The starting design was a 63-residue minibinder with three helices, set against the lipoprotein LppV from Mycobacteriaceae. All structures and outcomes described here were computed, and none has been tested by experiment.

Target: MWRLAISALLVLALTGCGPMFESEYTGRADGDHGHGTPGELGELLNRRDAEDVLADRDRMITEITTELTRIVPGSEWLPNRKASETPCGDFGSTRGRSYISRHYTSKVPVPAELWDEASQAVIDIAARYGYTDVISHTENPSDDHAKDLVIEDGEGGRLAFGSMVAASMYVGTGCYLTAEDKRKAREAAPK

Starting design: EEEFFEKLARLMEEAYKKGKLDEMYEEAEELAEKYFKKNGISEDALQDFYRRLYYFYFVLENR

Predicted starting complex, target first:
């Protein structure tokens, strides 16, 4: 029964109102229909190795959750959901992957009076890791309703941090090749 | 959008009353992944849906 009801809700969300998912969510589609071009592969070859990006992502998350624990008394940030990887929409025929972190959640929400301090701390930490493009930021909330912060890194990475009845965050990286996949791509290139 | 999440919250409340909240939560995750990917909706949208789904789950689990 729930499977049919959930399916109906999802169909309505996708067909009923384009504006609902249009401006913020349709800019990065999975399932690329083109083949990777030499320019796309060249771009990924010039980017950092996926291994290094993942290490920085995980360090950034640790710094953020540590600081949020200091700012919000009683908070405890625990992992939720498995980390995953997905093909890159804009680099679809390459072996590049976008890496989605675990979600980290705290049962203690960020109260309105602490939100500006907490969200600014996230902004400051994320900027040191190249996440400098603030896309959405609730400021000066007057109550404990939903609060949100979204920051991007310019290579398709997205940090999302929010609070309502609980607090949560995750980081999805942009598209990167592993060191091994870079080596294979270079060995396959015409000489 | 507000109407969609209101309906989702009511559906989760029904599952909670029947002792099936965890099962419904897992099914919603699976179905959302399939439908979002089938329709070319971004991974960001899917992850943000998962965050909203968790908030509804959290409210019910901590009653």

The binder met the target in two regions. Helices 1 and 2 gathered around the target's largely hydrophobic N-terminal stretch, including W2, I6, L9 and L10. Helix 3 lay across a face of strands and loops, running from E43 near the target's T86 and I100 to V59 near the target's V165. Along the way, the binder's D48 and R51 formed salt bridges with the target's R158 and D148, respectively, while E29 reached from helix 2 to the target's R81.

## Design 1: K20W + M24F

K20W + M24F, both in helix 2, gave a poorer predicted binder than the starting design, which remained the baseline. Both original residues had rested against the target's W2, and M24 also touched its I6. Aromatic side chains can suit such greasy neighbors, but this variant could not be placed reliably on the target, leaving no new contacts to examine.

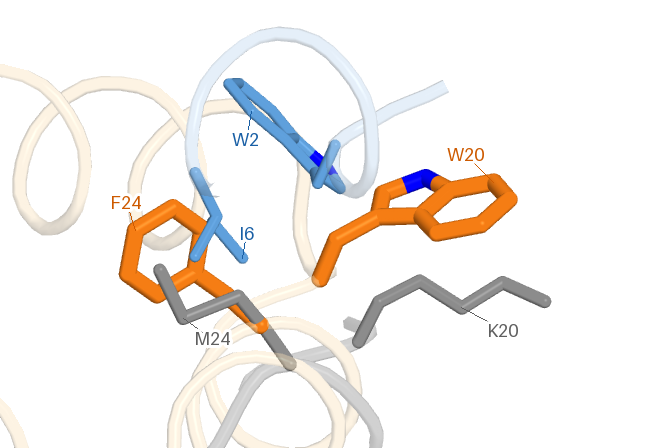
K20W + M24F near the target's W2 and I6, with old side chains in gray, new ones in orange and target residues in blue. These views use one predicted model apiece and draw its polar contacts as dashes; the discussion ignores those that don't recur across predictions.

## Design 2: Q47F + Y54W

Q47F + Y54W in helix 3 brought a large predicted loss. Q47 had packed against the target's I100 and Y170 and hydrogen-bonded to its H103, while Y54 had leaned on the target's T105. Phenylalanine cannot make that hydrogen bond, and tryptophan needs more room than tyrosine. Either could have mattered, but no dependable pose emerged.

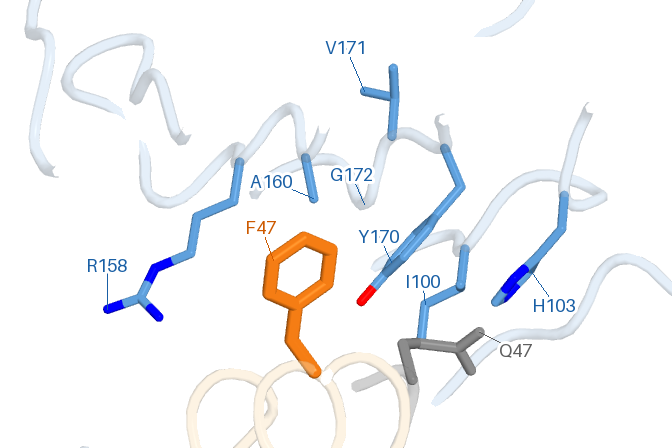
Q47F among the target's I100, H103, R158 and Y170.

## Design 3: E43H

With E43H alone, the design was a far poorer predicted binder. The glutamate, at the start of helix 3, had lain against the target's T86 and I100. Histidine replaces a flexible, charged chain with a mostly neutral ring, which may fit that surface badly. The variant's placement was too uncertain to confirm this.

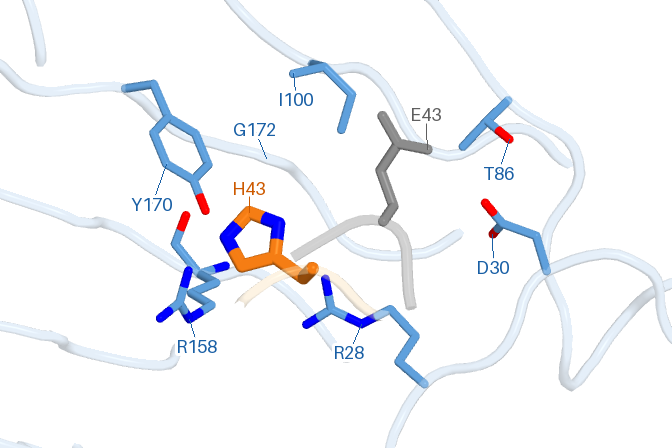
E43H, laid onto the earlier design's pose, near the target's T86, I100 and R158.

## Design 4: E27D + A32S

A predicted loss followed E27D + A32S in helix 2. E27 had touched the target's R3, and A32 the target's L10. Aspartate shortens the side chain's reach, serine puts a hydroxyl beside a hydrophobic residue, and both favor helices less than the residues they replaced. These remained possible causes only, since the binding geometry was unresolved.

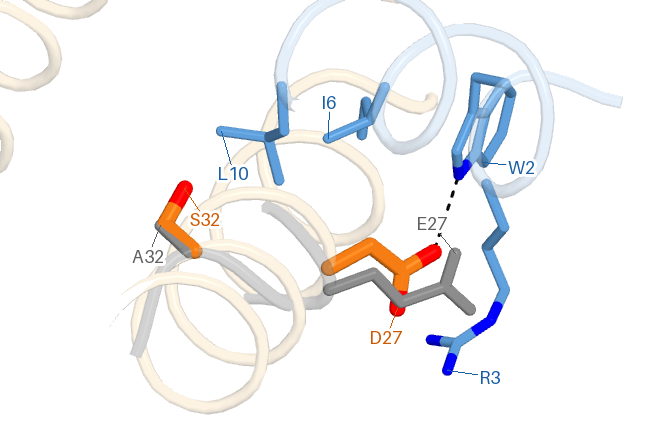
E27D + A32S beside the target's W2, R3, I6 and L10.

## Design 5: E29Y + Y55L

E29Y + Y55L made a poorer predicted binder. E29 had supplied the salt bridge to the target's R81. Y55 had packed along the target's M164, V165 and A166 and hydrogen-bonded to its S168 and G162 backbone. The mutations removed the charge and hydroxyl suited to those polar contacts. Their effects could not be separated, and the variant had no trustworthy pose.

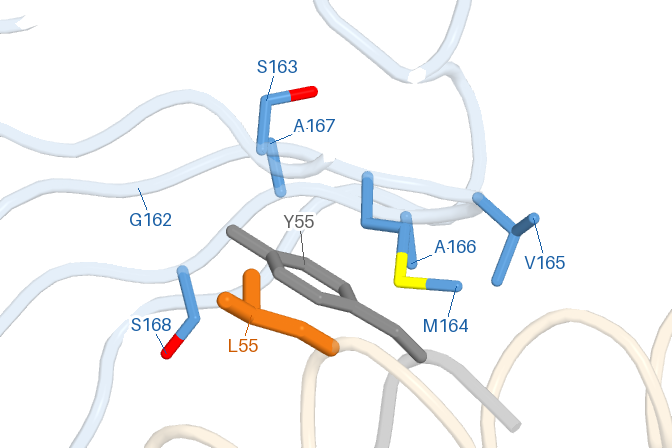
Y55L beside the target's segment from G162 to S168.

## Design 6: Y25K + D44F

Y25K + D44F produced a large predicted gain and became the baseline. D44, in helix 3, had touched only the target's R158. F44 kept that contact, extended to the target's I100 and G172, and hydrogen-bonded through its backbone to the target's Y170. A flat hydrophobic ring can cover an isoleucine, the stem of an arginine and the open space above a glycine, which plausibly explained the gain.

In helix 2, Y25 had only grazed the target's N80, and K25 found no lasting partner. The contacts therefore pointed to F44, although neither mutation was tried alone. Elsewhere, the binder's F5 reached the target's M164, and Y54 moved off the target's T105.

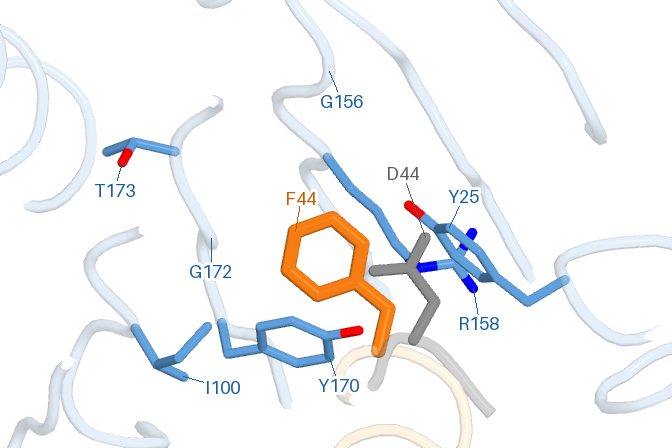
D44F among the target's I100, R158, Y170 and G172.

## Design 7: E43S + Y54L

Against the new baseline, E43S + Y54L was a predicted loss. The short serine gave up the glutamate's contacts with the target's T86 and I100. Y54 had by now been lying against the target's N80, R81 and H103, with a hydrogen bond to R81. Leucine kept those neighbors and added the target's T105, but lost the hydrogen bond. The binder also shifted, and either mutation could have been responsible.

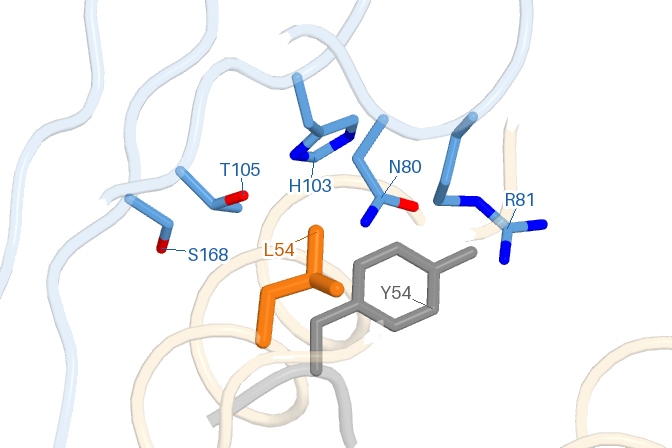
Y54L near the target's N80, R81, H103 and T105.

## Design 8: Y54F

Y54F by itself gave a much poorer predicted binder. It removed only the hydroxyl from a residue that had hydrogen-bonded to the target's R81, yet the complex could no longer be modelled with confidence. This suggested that the polar tip of the tyrosine mattered, and that its ring alone was insufficient.

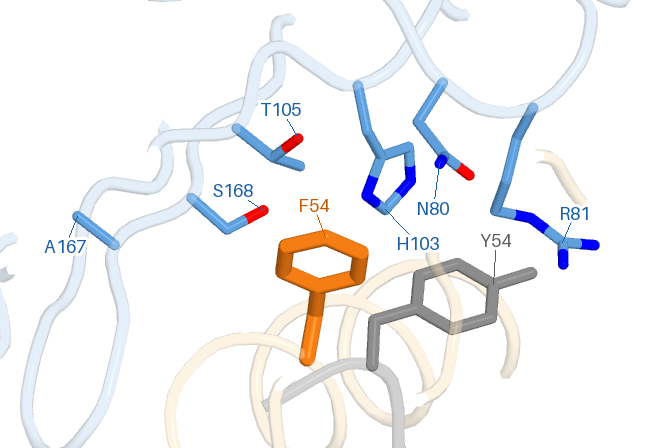
Y54F with the target's N80, R81, H103 and T105.

## Design 9: V59E

V59E, late in helix 3, was a predicted gain and was carried forward. The valine had touched the target's V165, whereas the glutamate made no persistent contact. The binder settled differently: R51 packed against the target's H103 and recovered its hydrogen bond to the target's S168, and Y55 regained its bond to the target's G162 backbone. E1 and E3 left the target, ending a like-charge approach between the binder's E1 and the target's D148. The benefit thus seemed indirect, perhaps because a water-facing glutamate let helix 3 seat better.

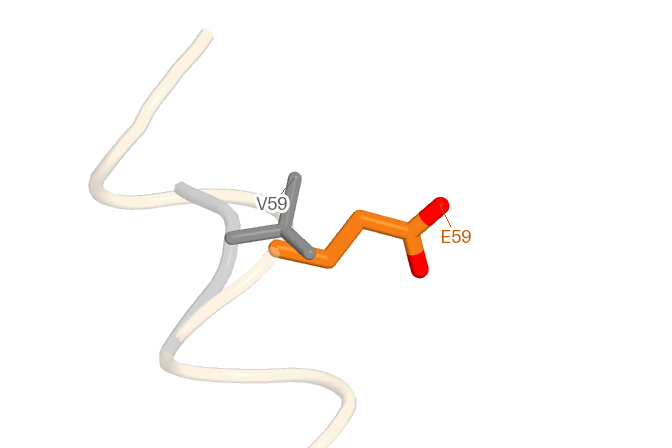
V59E, with the old binder laid onto the new pose and no target residue close enough to draw.

## Design 10: E33K + E61A

The pair E33K + E61A yielded a poorer predicted binder. Position 33 in helix 2 had no regular target partner before or after. E61 had just brushed the target's K107, and A61 packed on its T105 in a shifted pose. Helix 1 picked up contacts, including Y16 with the target's M164. However, E29 lost its salt bridge to the target's R81, and R51 let go of the target's H103 and S168, a trade that probably cost more than it returned.

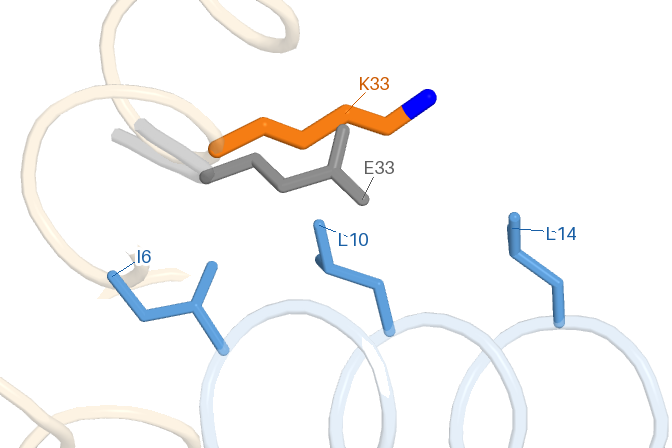
E33K, with the old binder laid onto the new pose, near the target's I6, L10 and L14.

## Design 11: E29Q + F44M

E29Q + F44M resulted in a predicted loss. The neutral glutamine abandoned the salt bridge to the target's R81. M44 touched the target's R158, Y170 and G172 and kept the backbone hydrogen bond, but missed the target's I100, which the ring had covered. As the binder moved, R51 and Y55 both lost their bonds to the target's S168. New packing of helix 1 against the target's L9 evidently did not compensate.

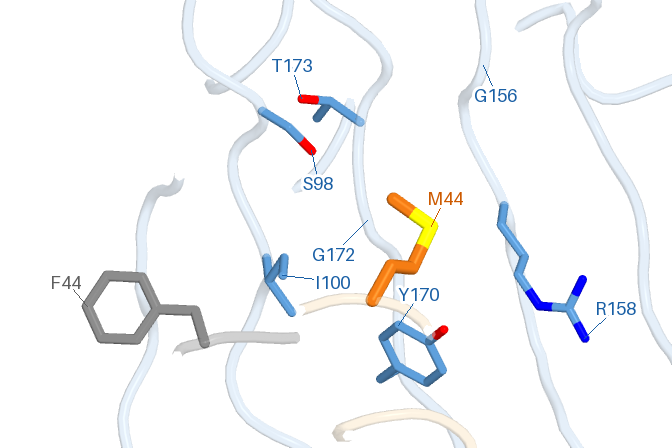
F44M, with the old binder laid onto the new pose, among the target's I100, R158, Y170 and G172.

## Design 12: Y54W + F58M

With Y54W + F58M, the result was a poorer predicted binder. Y54 had been touching the target's N80, T105 and A166. In an altered pose, tryptophan exchanged N80 for the target's A167 and S168. M58 kept the phenylalanine's contacts with the target's K107 and A166 but not V165. The binder's Y55 gained a hydrogen bond to the target's S163 backbone, so the contacts offered no clear cause for the decline.

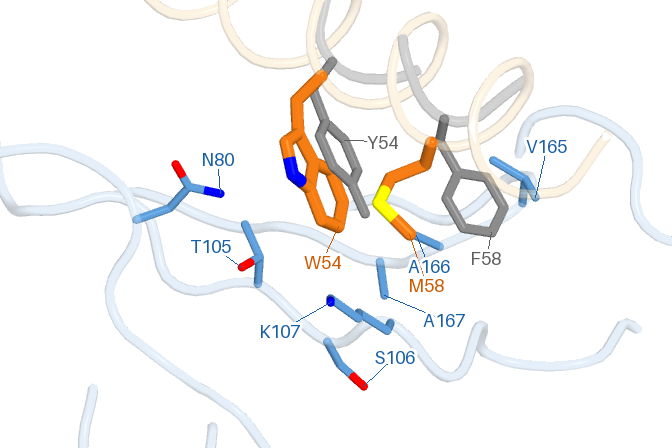
Y54W + F58M, with the old binder laid onto the new pose, near the target's N80, T105, K107 and A166.

## Design 13: E6R + F58E

E6R + F58E gave a better predicted binder and replaced the baseline. Position 6, in helix 1, stayed clear of the target with either side chain. E58 left the target's V165 but still packed against its K107 and A166, and a change of pose brought the binder's Y54 against the target's S168. A carboxylate may suit the neighborhood of a lysine better than a phenyl ring does. No salt bridge appeared, however, and a contribution from R6 could not be excluded.

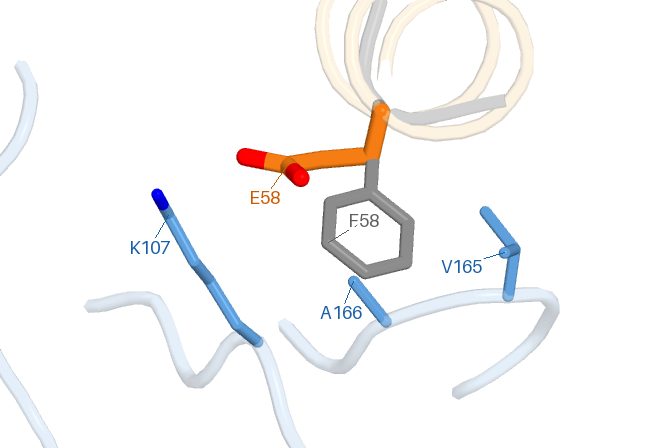
F58E, with the old binder laid onto the new pose, beside the target's K107, V165 and A166.

## Design 14: K7A + Y54W

K7A + Y54W came out as a predicted loss. K7, in helix 1, had been free of the target, whereas A7 touched the target's L9, and the nearby F4 reached the target's L9, L10 and F21. W54 kept the target's T105 and A166 but lost its S168, and the binder's E58 came away from the target's K107 and A166. The larger ring may have disturbed this end of helix 3, outweighing the added hydrophobic packing.

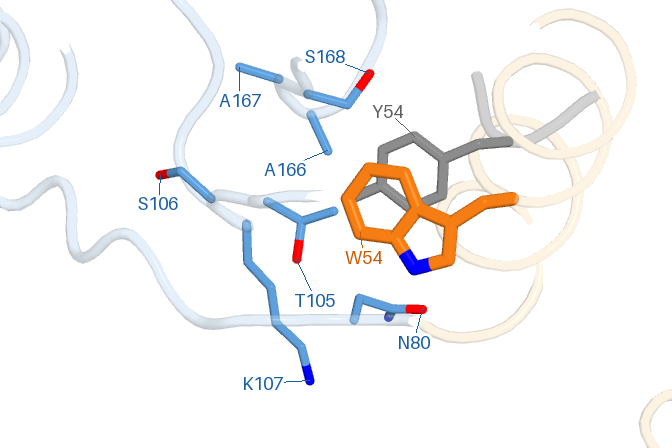
Y54W among the target's T105, K107, A166 and S168.

## Design 15: F4L + K37H

F4L + K37H left predicted binding essentially unchanged, and the baseline was kept. Neither residue at position 4 consistently met the target. K37, in helix 2, had only skimmed the target's T86, and histidine made no stable contact. Both positions appeared to contribute little in this pose.

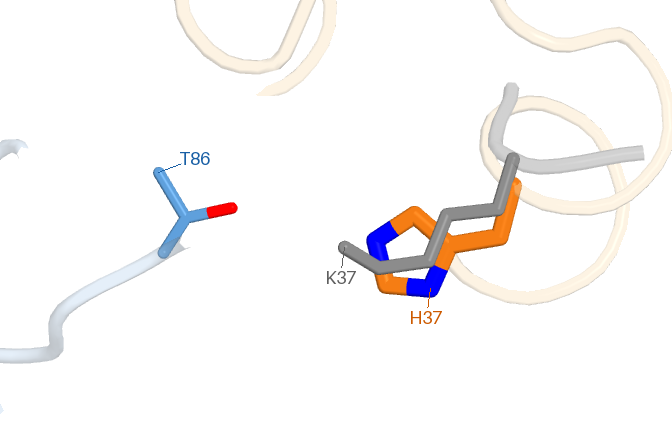
K37H near the target's T86.

## Design 16: Y54F

Y54F, made this time on the updated baseline, caused a large predicted loss. Phenylalanine retained the tyrosine's contacts with the target's T105, A166 and S168 and added its A167. The binder shifted, with Y55 gaining the target's S163 and E58 losing the target's K107. The mutation again isolated the hydroxyl, but Y54 had shown no hydrogen bond to the target in this baseline. The contacts did not account for so large an effect.

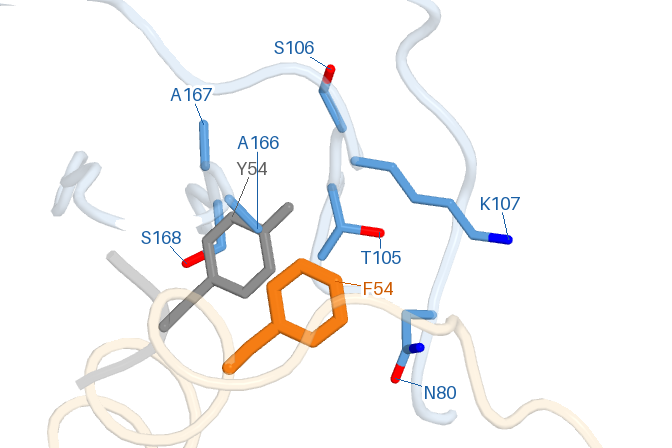
Y54F among the target's T105, A166, A167 and S168.

## Design 17: L11F + E43T

L11F + E43T was a far poorer predicted binder. L11, in helix 1, had no sustained target contact in the baseline, while E43 still lay on the target's T86 and I100. No reliable complex was obtained. Losing the glutamate's reach and charge would fit the other results at position 43, though the bulkier F11 might also have disturbed the binder's own packing.

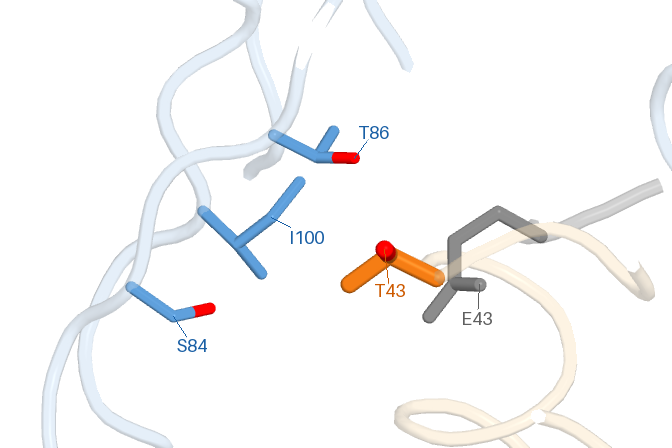
E43T near the target's S84, T86 and I100.

## The final design

Design 13 was the best overall, carrying E6R + Y25K + D44F + F58E + V59E. It was a far better predicted binder than the start, with a confidently modelled interface.

Final design: EEEFFRKLARLMEEAYKKGKLDEMKEEAEELAEKYFKKNGISEFALQDFYRRLYYFYEELENR

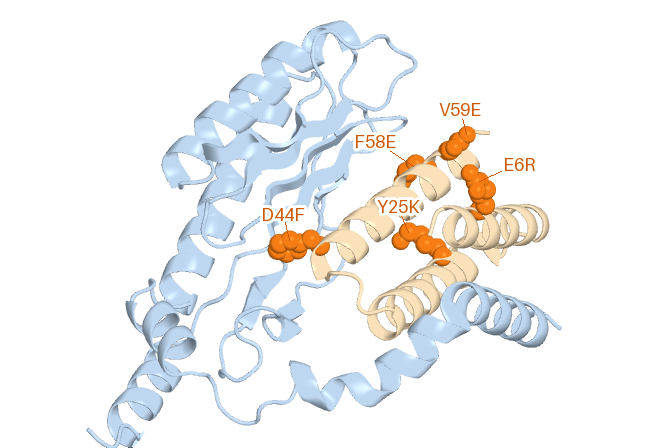
The whole final complex, with the target in pale blue, the binder in pale orange and the side chains that differ from the start as orange spheres.

## What the target wanted

The predictions favored an interface carried by helix 3 on the target's strands and adjoining loops, supported by E29 from helix 2. The early contacts with the target's N-terminal stretch were absent from the final interface, and adding some back never accompanied a gain.

At one end of helix 3, the favored residues were glutamate at 43, against the target's T86 and I100, and phenylalanine at 44, over its I100, R158 and G172. The middle relied on matched charges and hydrogen bonds: E29 and Y50 met the target's R81, Q47 its H103, D48 its R158 and Y170, R51 its D148 and S168, and Y55 its G162 backbone and S168. Of these, D48, Y50 and R51 were never mutated, and the others were changed only alongside a second mutation, so their individual importance was inferred. At the other end, the predictions favored tyrosine at 54, against the target's T105, A166 and S168, and glutamates at 58 and 59, although only V59E was tested alone.

The clearest things to avoid were replacing E43 or Y54, since every design that did so was a predicted loss, even when only the tyrosine's hydroxyl was removed. The predictions also disfavored designs that gave up the E29 salt bridge or the hydrogen bonds to the target's S168 in exchange for packing elsewhere.